# A nanobody against an Erwiniaceae carrier domain

The site posed a problem of mixed chemistry. Its helices exposed leucine, valine and isoleucine side chains close to serines and a scatter of acidic residues. A binder had to cover the greasy surface while leaving any buried polar group with a partner.

The target was a carrier domain-containing protein from Erwiniaceae, and the binder was a 124-residue nanobody (VHH). Every structure and binding outcome described here came from a predictive model, and none was measured.

Target sequence: MIDIINTFVERNTGHQYNNDLLTMNVYDAGLDSLLLVGLIVELEANSGKILPEDKLEKMISEDFTFGEIINAFSE

Starting nanobody: EVQLVESGGGLVQPGGSLRLSCAASGRTDGIKAMGWYRQAPGKGRELVAGILVRRGYAGYADSVKGRFTISRDNAKNTLYLQMNSLRPEDTAVYYCAFLKNVRAWFREEDIDYWGQGTLVTVSS

The two are predicted to dock like this:
Amino acid sequence: MIDIINTFVERNTGHQYNNDLLTMNVYDAGLDSLLLVGLIVELEANSGKILPEDKLEKMISEDFTFGEIINAFSE
Amino acid sequence: EVQLVESGGGLVQPGGSLRLSCAASGRTDGIKAMGWYRQAPGKGRELVAGILVRRGYAGYADSVKGRFTISRDNAKNTLYLQMNSLRPEDTAVYYCAFLKNVRAWFREEDIDYWGQGTLVTVSS
Repeated sequence: MIDIINTFVERNTGHQYNNDLLTMNVYDAGLDSLLLVGLIVELEANSGKILPEDKLEKMISEDFTFGEIINAFSE
Repeated sequence: EVQLVESGGGLVQPGGSLRLSCAASGRTDGIKAMGWYRQAPGKGRELVAGILVRRGYAGYADSVKGRFTISRDNAKNTLYLQMNSLRPEDTAVYYCAFLKNVRAWFREEDIDYWGQGTLVTVSS
């Protein structure tokens, strides 16, 4: 999953953060709300897990790290 | 039920500005996000800008970043798109959309409410 996130972030921001991504806030990494929702949709398609809508709303409205986003898919 | 009516389209010269409005009527309970889409002649419809209802976080397509600003007036249930530095390639019918699920930004078939569209023509 981290590889998918690194590819997405590099494609859309030009930056390669590698493992440093896990502790970065998603909006501080240069994503906006459209890119963040687009990333989550891509992760759902890859994992086959669809996050509950209230959890998705929380993730896009609060200061989540990429590590916290990955953890949401481990449930 | 929500009805959306766009206004503010028209003919403008390159480098000009327009402000689009999308007035919502009816009950907007459960709307989580809003967006502007556009469809140029002979092309598919594309997402241009989106805004989250709860926090007002906005996002933009790369082609309009720095030139367009999405905003809303919570009291009036009105969505806006300020378009500056307009180019001929911005010529399109612009649609507003209201969504109960933010994922619908990327799945148009899941959009809950669409406006009828307003034409923007950028031409010298």

Numbering runs sequentially along each chain and follows no antibody scheme. All changes were made in the nanobody, and target residues are always labelled as such. Each trial was built on, and compared with, the best design so far, called the incumbent.

## The CDR2 backbone and the CDR3 contacts

Trial 1 made Leu52Met/Gly59Phe/Val102Ala. In CDR2, Leu52 had rested on target Ser33 and Ile60, and the Gly59 backbone had hydrogen-bonded to target Ser33. Val102 in CDR3 had covered target Val37, Leu56 and Ile60. Predicted binding went down sharply, and no reliable pose emerged. A ring at position 59 may have crowded the serine while alanine left hydrophobic surface uncovered, but the effects could not be separated.

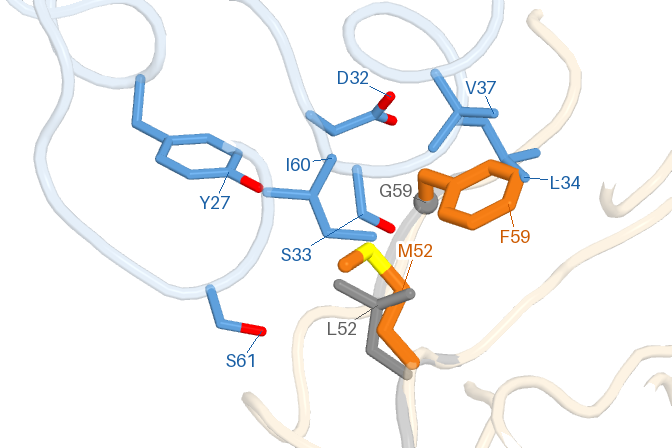
Leu52Met and Gly59Phe laid onto the incumbent's pose near target Ser33, Leu34 and Ile60, with old side chains gray, new ones orange and target residues blue. These views use one predicted model apiece and draw its polar contacts as dashes; some don't hold up in repeat predictions, and the text doesn't count them.

Trial 2 made Arg103Tyr in CDR3. The arginine had lain along target Val41 and Leu56, salt-bridged to target Glu44 and hydrogen-bonded to the backbone of target Leu51. This form was predicted to perform worse than the incumbent. Tyrosine kept those partners and reached target Glu53, but the salt bridge became a hydrogen bond, and neighboring Val102 lost target Leu56. The rigid ring may have fitted less comfortably than a flexible chain.

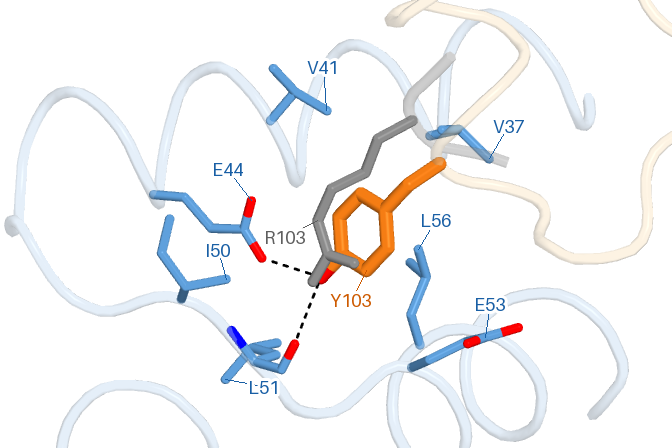
Arg103Tyr among target Val41, Glu44, Leu51, Glu53 and Leu56.

Trial 3 combined Gly50Thr/Tyr57Phe/Gly59Asp, all in CDR2. Gly50 had grazed target Ser33 and Leu34, and Tyr57 had leaned on target Tyr27 and Ser61. The backbones of Tyr57 and Gly59 had both bonded to target Ser33. The modelled outcome was a large loss of binding, with no dependable placement of the nanobody. Side chains at the two glycines may have kept the backbone from approaching the serine.

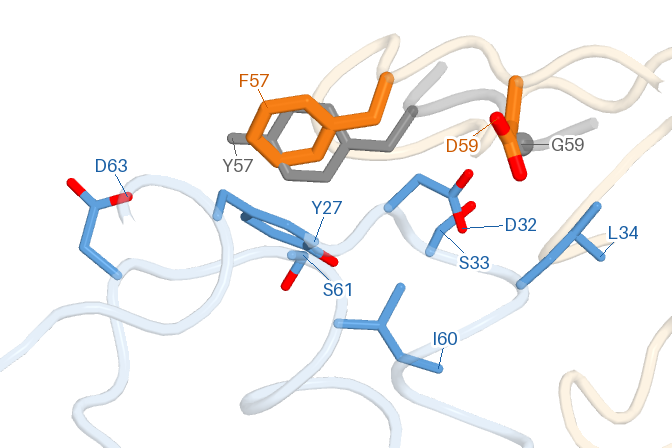
Tyr57Phe and Gly59Asp near target Tyr27, Asp32, Ser33 and Ser61.

Trial 4 paired Tyr57Met/Val102Phe, replacing the ring against target Tyr27 and Ser61 and the valine over target Val37, Leu56 and Ile60. The substitutions reduced predicted affinity and left the pose uncertain. Phenylalanine may have been too large for the valine's space, though methionine could also have been responsible.

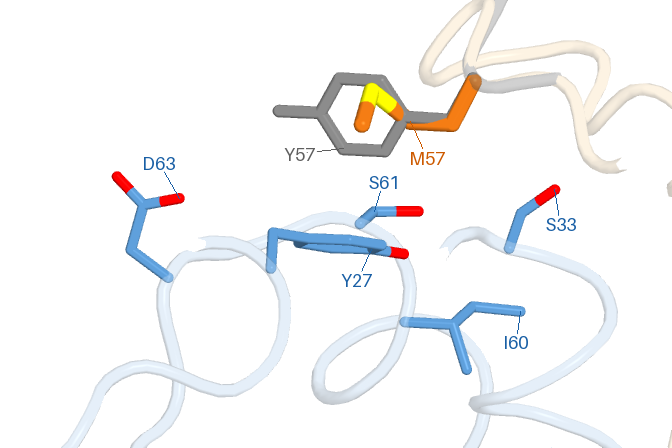
Tyr57Met laid onto the incumbent's pose beside target Tyr27, Ser33 and Ser61.

Trial 5 made Gly59Ile/Arg103His. Gly59 had bonded to target Ser33, and Arg103 had stretched past target Val41 and Leu56 to target Glu44. In the model, these changes strongly disfavored binding, and no settled complex was found. Isoleucine plausibly obstructed the close backbone approach, while a short, mostly neutral histidine would be unlikely to reproduce the salt bridge.

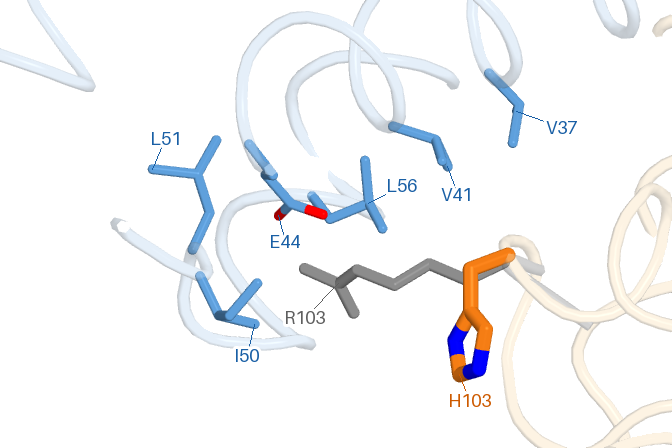
Arg103His laid onto the incumbent's pose near target Val41, Glu44 and Leu56.

## The acidic rim and the base of CDR2

Trial 6 made Lys32Glu/Arg54Glu/Ala58Leu. Lys32 in CDR1 had formed a salt bridge with target Glu57. In CDR2, Arg54 had brushed target Ser61, and the Ala58 backbone had bonded to target Ser33. The model indicated a much weaker interface and could not place the binder with confidence. Charge reversals facing an acidic surface probably caused repulsion, although the leucine's part was unknown.

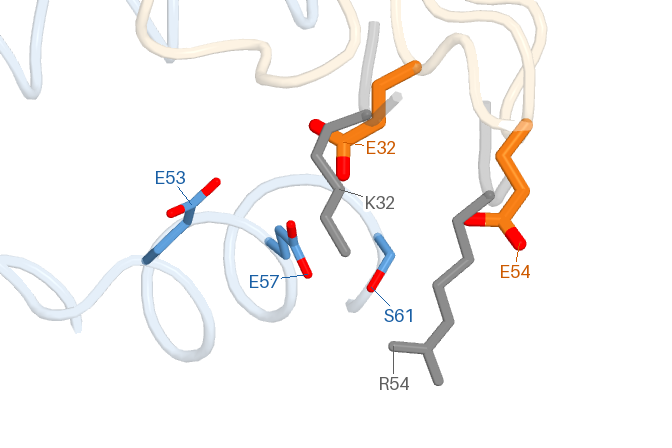
Lys32Glu and Arg54Glu opposite target Glu53, Glu57 and Ser61.

Trial 7 made Gly50Pro, at a residue that had only skimmed target Ser33 and Leu34. Computed binding went down. Proline touched target Leu34, but framework Leu47 and CDR3 Trp105 both lost that leucine, and Arg103 lost target Val41. Filling the space above the glycine seemed to push the surrounding contacts apart.

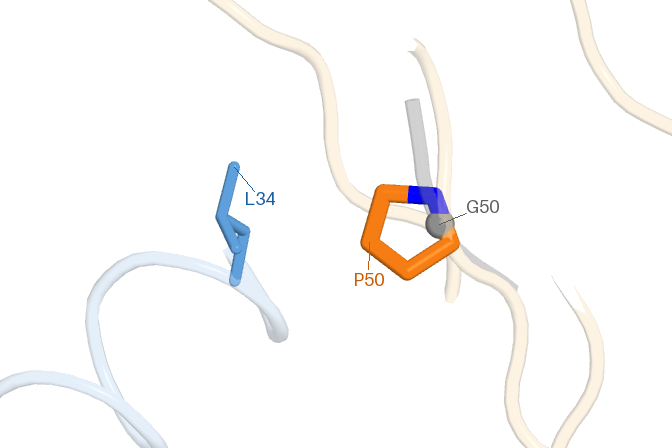
Gly50Pro beside target Leu34.

Trial 8 made Arg55Ser in CDR2. The arginine had touched target Ser61 and hydrogen-bonded to its backbone. This form was predicted to perform better than the incumbent and was carried forward. Serine kept the touch without the hydrogen bond. Elsewhere, Arg103 gained a salt bridge with target Glu53, while Lys32 lost its bridge with target Glu57. These exchanges did not clearly explain the gain.

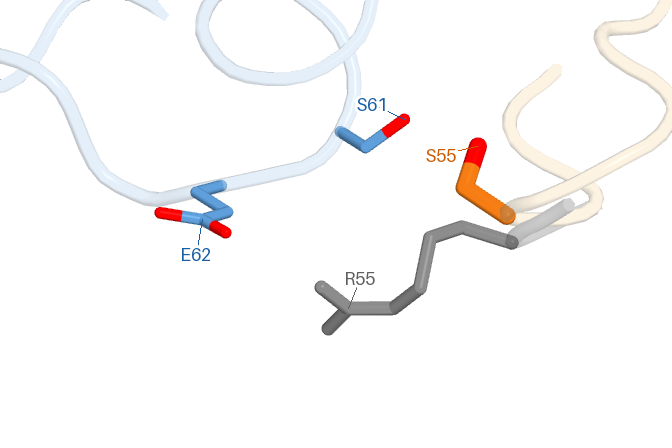
Arg55Ser next to target Ser61 and Glu62.

## The helical face and the Ser33 region

Trial 9 made Arg103Phe. The arginine had been bridging target Glu44 and Glu53, bonding to the backbone of target Leu51 and covering target Val41 and Leu56. The predicted outcome was a large loss of binding. Phenylalanine spread over target Val37, Ile40, Val41, Glu44 and Leu56 but made none of the polar bonds, and Val102 lost target Ile60. As with tyrosine, a ring here appeared to unseat the adjacent valine, and this ring had no hydroxyl to compensate.

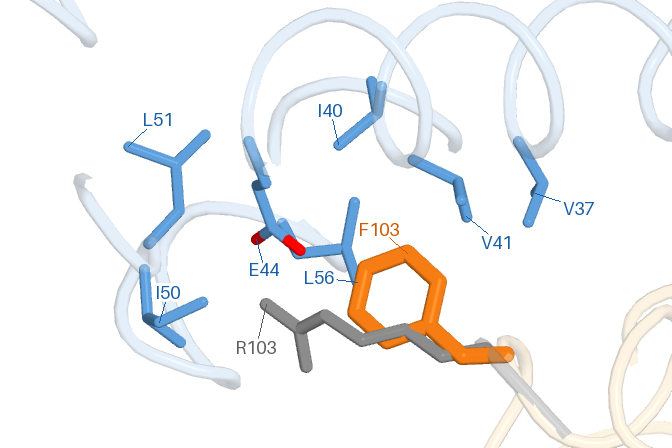
Arg103Phe against target Val37, Ile40, Val41, Glu44 and Leu56.

Trial 10 combined Arg54Trp/Gly59Gln/Asn101Asp. Arg54 had made glancing contact with target Glu57, Lys58, Ser61 and Glu62, and Gly59 had bonded to target Ser33. Asn101 in CDR3 had just reached target Glu53. The substitutions greatly reduced predicted affinity, leaving no trustworthy pose. Crowding at position 59 and a less positive surface facing the glutamates were both plausible causes.

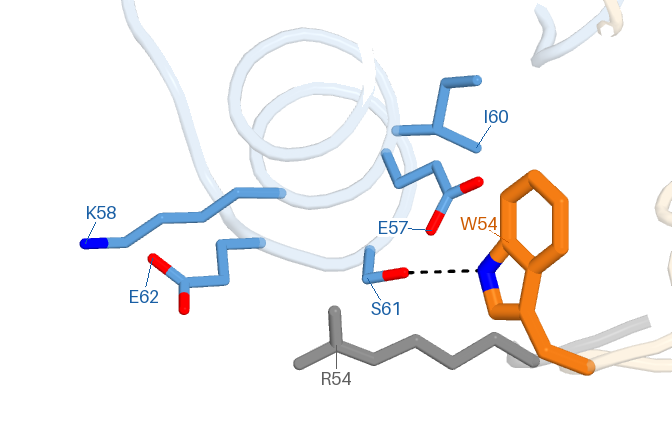
Arg54Trp near target Glu57, Lys58, Ser61 and Glu62.

Trial 11 paired Tyr57Arg/Phe106Tyr. Tyr57 had rested on target Tyr27, with its backbone bonded to target Ser33, and Phe106 in CDR3 had covered target Leu34, Val37 and Gly38. The pair favored binding in the model, and both changes entered the incumbent. Arginine kept the tyrosine's contacts and added a salt bridge with target Asp63. Tyr106 stayed on target Val37 and Gly38 and hydrogen-bonded to the backbone of target Leu34. Each seemed to add a polar bond while preserving most of the packing, so either could have supplied the gain.

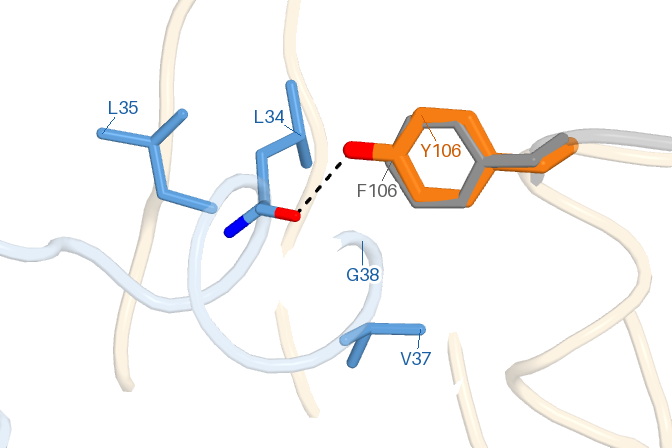
Phe106Tyr over target Leu34, Val37 and Gly38.

Trial 12 made Leu52Tyr/Ala58Pro. Leu52 had sat against target Ser33 and Ile60, and Ala58 had held target Ser33 through backbone hydrogen bonding. The model reported a greatly weakened interface. Tyr52 reached target Val37 and bonded to the backbone of target Ser33. However, position 58 lost its backbone-to-backbone bond with that serine, and Gly59 and Trp105 also let go of it. Proline lacks an amide hydrogen and may have disrupted this network, though the tyrosine hydroxyl could have interfered too.

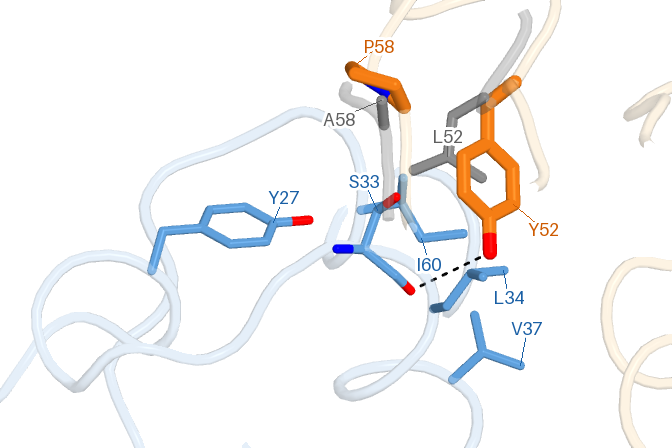
Leu52Tyr and Ala58Pro around target Ser33, Val37 and Ile60.

Trial 13 made Gly50Phe, again at the glycine lying lightly against target Ser33 and Leu34. Predicted binding fell steeply, and the pose could not be resolved. Together with the proline result, this suggested that position 50 had very little room for a side chain.

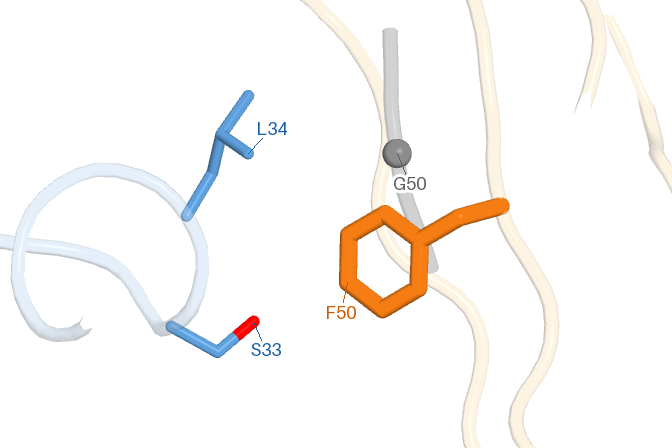
Gly50Phe beside target Ser33 and Leu34.

Trial 14 combined Gly59Tyr/Trp105Val/Tyr106His. Gly59 had bonded to target Ser33, and Trp105 had covered target Ser33, Leu34 and Val37. Tyr106 had lain over target Val37 and Gly38, bonded to the backbone of target Leu34. This form was computed to perform far worse than the incumbent and had no convincing pose. It probably added bulk where space was tight and removed it where the helix needed covering.

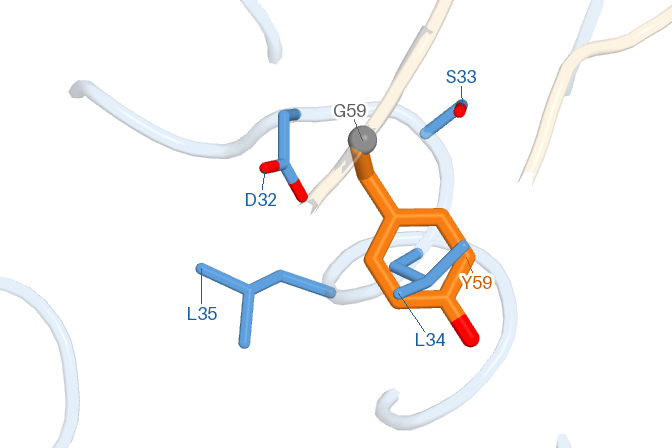
Gly59Tyr laid onto the incumbent's pose near target Asp32, Ser33, Leu34 and Leu35.

## The hydrophobic patch and its charged border

Trial 15 made Lys32Arg/Leu52Phe/Arg103Leu. Lys32 had been only loosely touching target Glu57, and Leu52 had contacted target Ser33 and Ile60. Arg103 had covered target Val41 and Leu56 while bonding to target Glu44 and the backbone of target Leu51. The predicted outcome was a gain in binding, and all three changes were kept.

Arg32 formed salt bridges with target Glu53 and Glu57, and Phe52 extended its coverage to target Leu36 and Val37. Leu103 gave up the polar bonds and nestled against target Ile40, Val41 and Leu56. Arg54 also bridged to target Glu57, and Ser55 bonded to the backbone of target Ile60. Around target Ser33, Gly50 gained a backbone hydrogen bond, while Arg57 and Ala58 each lost one. Fuller hydrophobic packing with charge pairing at the rim was a likely explanation, but no change was isolated.

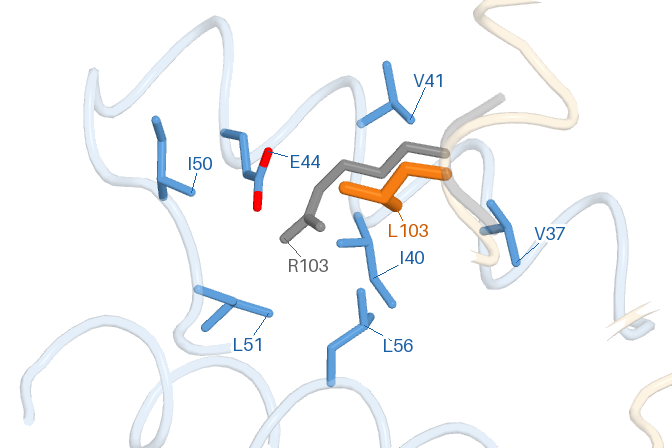
Arg103Leu among target Ile40, Val41, Glu44 and Leu56.

Trial 16 paired Arg32Asn/Val102Tyr. Arg32 had bridged target Glu53 and Glu57, and Val102 had sat on target Val37, Leu56 and Ile60. The substitutions sharply reduced modelled affinity. Asn32 made no lasting contact. Tyr102 kept target Ile60 and hydrogen-bonded to target Glu57, but left target Val37 and Leu56. That hydrogen bond apparently could not replace the lost salt bridges and packing.

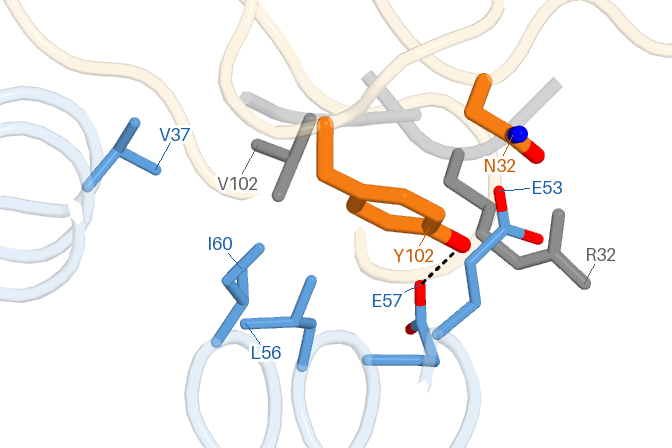
Val102Tyr and Arg32Asn near target Val37, Glu53, Leu56, Glu57 and Ile60.

Trial 17 made Phe52Arg/Arg57Asp/Tyr106Phe. Phe52 had covered target Ser33, Leu36, Val37 and Ile60, and Arg57 had touched target Tyr27 and bridged to target Asp63. Tyr106 had lain on target Val37, Gly38 and Val41 and bonded to the backbone of target Leu34. These changes strongly disfavored predicted binding, and no firm pose was obtained. A charge in the hydrophobic patch and an aspartate facing target Asp63 were likelier causes than the phenylalanine, which earlier incumbents had carried.

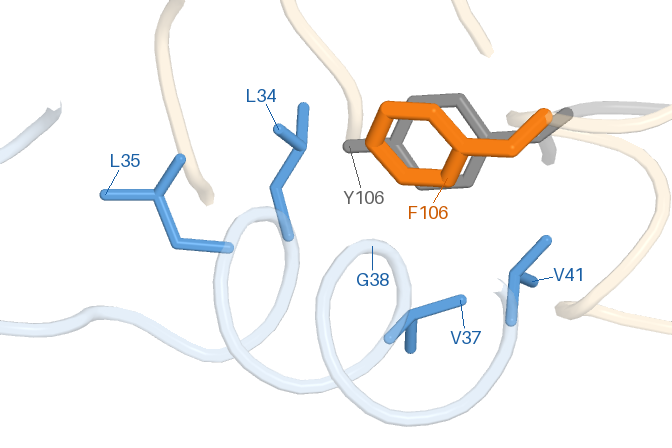
Tyr106Phe against target Leu34, Val37, Gly38 and Val41.

## What the target wanted from a binder

The best design came from trial 15 and carried Lys32Arg/Leu52Phe/Arg55Ser/Tyr57Arg/Arg103Leu/Phe106Tyr. It was predicted to bind far better than the starting nanobody, and its interface was modelled with confidence.

Final nanobody: EVQLVESGGGLVQPGGSLRLSCAASGRTDGIRAMGWYRQAPGKGRELVAGIFVRSGRAGYADSVKGRFTISRDNAKNTLYLQMNSLRPEDTAVYYCAFLKNVLAWYREEDIDYWGQGTLVTVSS

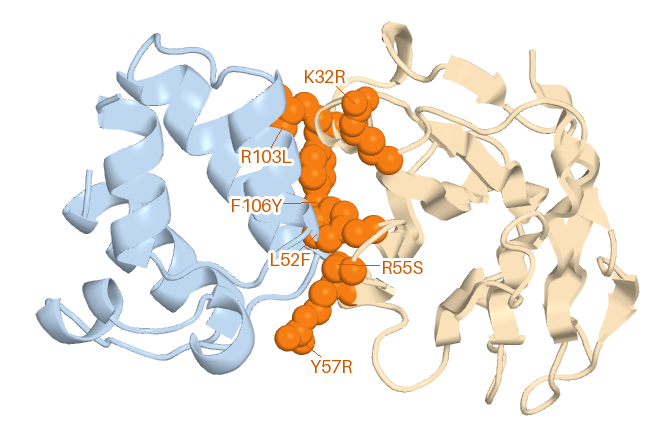
The whole final complex, with the target pale blue, the binder pale orange and the side chains that differ from the start as orange spheres.

The predictions favored a close backbone approach to target Asp32 and Ser33, made by binder Gly50, Ala58, Gly59 and framework Tyr60. Glycine was preferred at position 50. Every variant that replaced Gly59 also fared far worse, although each carried other changes.

Over the hydrophobic patch, the predictions favored Phe52, a compact Val102 and an aliphatic Leu103, together covering target Leu36, Val37, Ile40, Val41, Leu56 and Ile60. Trp105 and Tyr106 added aromatic cover along the helix from target Ser33 to Val41, and framework Leu47 met target Leu34.

At the rim, they favored positive charge: Arg32 toward target Glu53 and Glu57, Arg54 toward target Glu57, Arg57 toward target Asp63, and Arg107 toward target Glu44. Position 55 was the exception, where a small serine did better than arginine.

The clearest things to avoid were side chains at position 50 and aromatic rings at 103. On the weaker evidence of combined changes, the predictions also disfavored bulk at 59, rings at 102, proline at 58, a charge at 52 and acidic residues facing the target's acidic rim.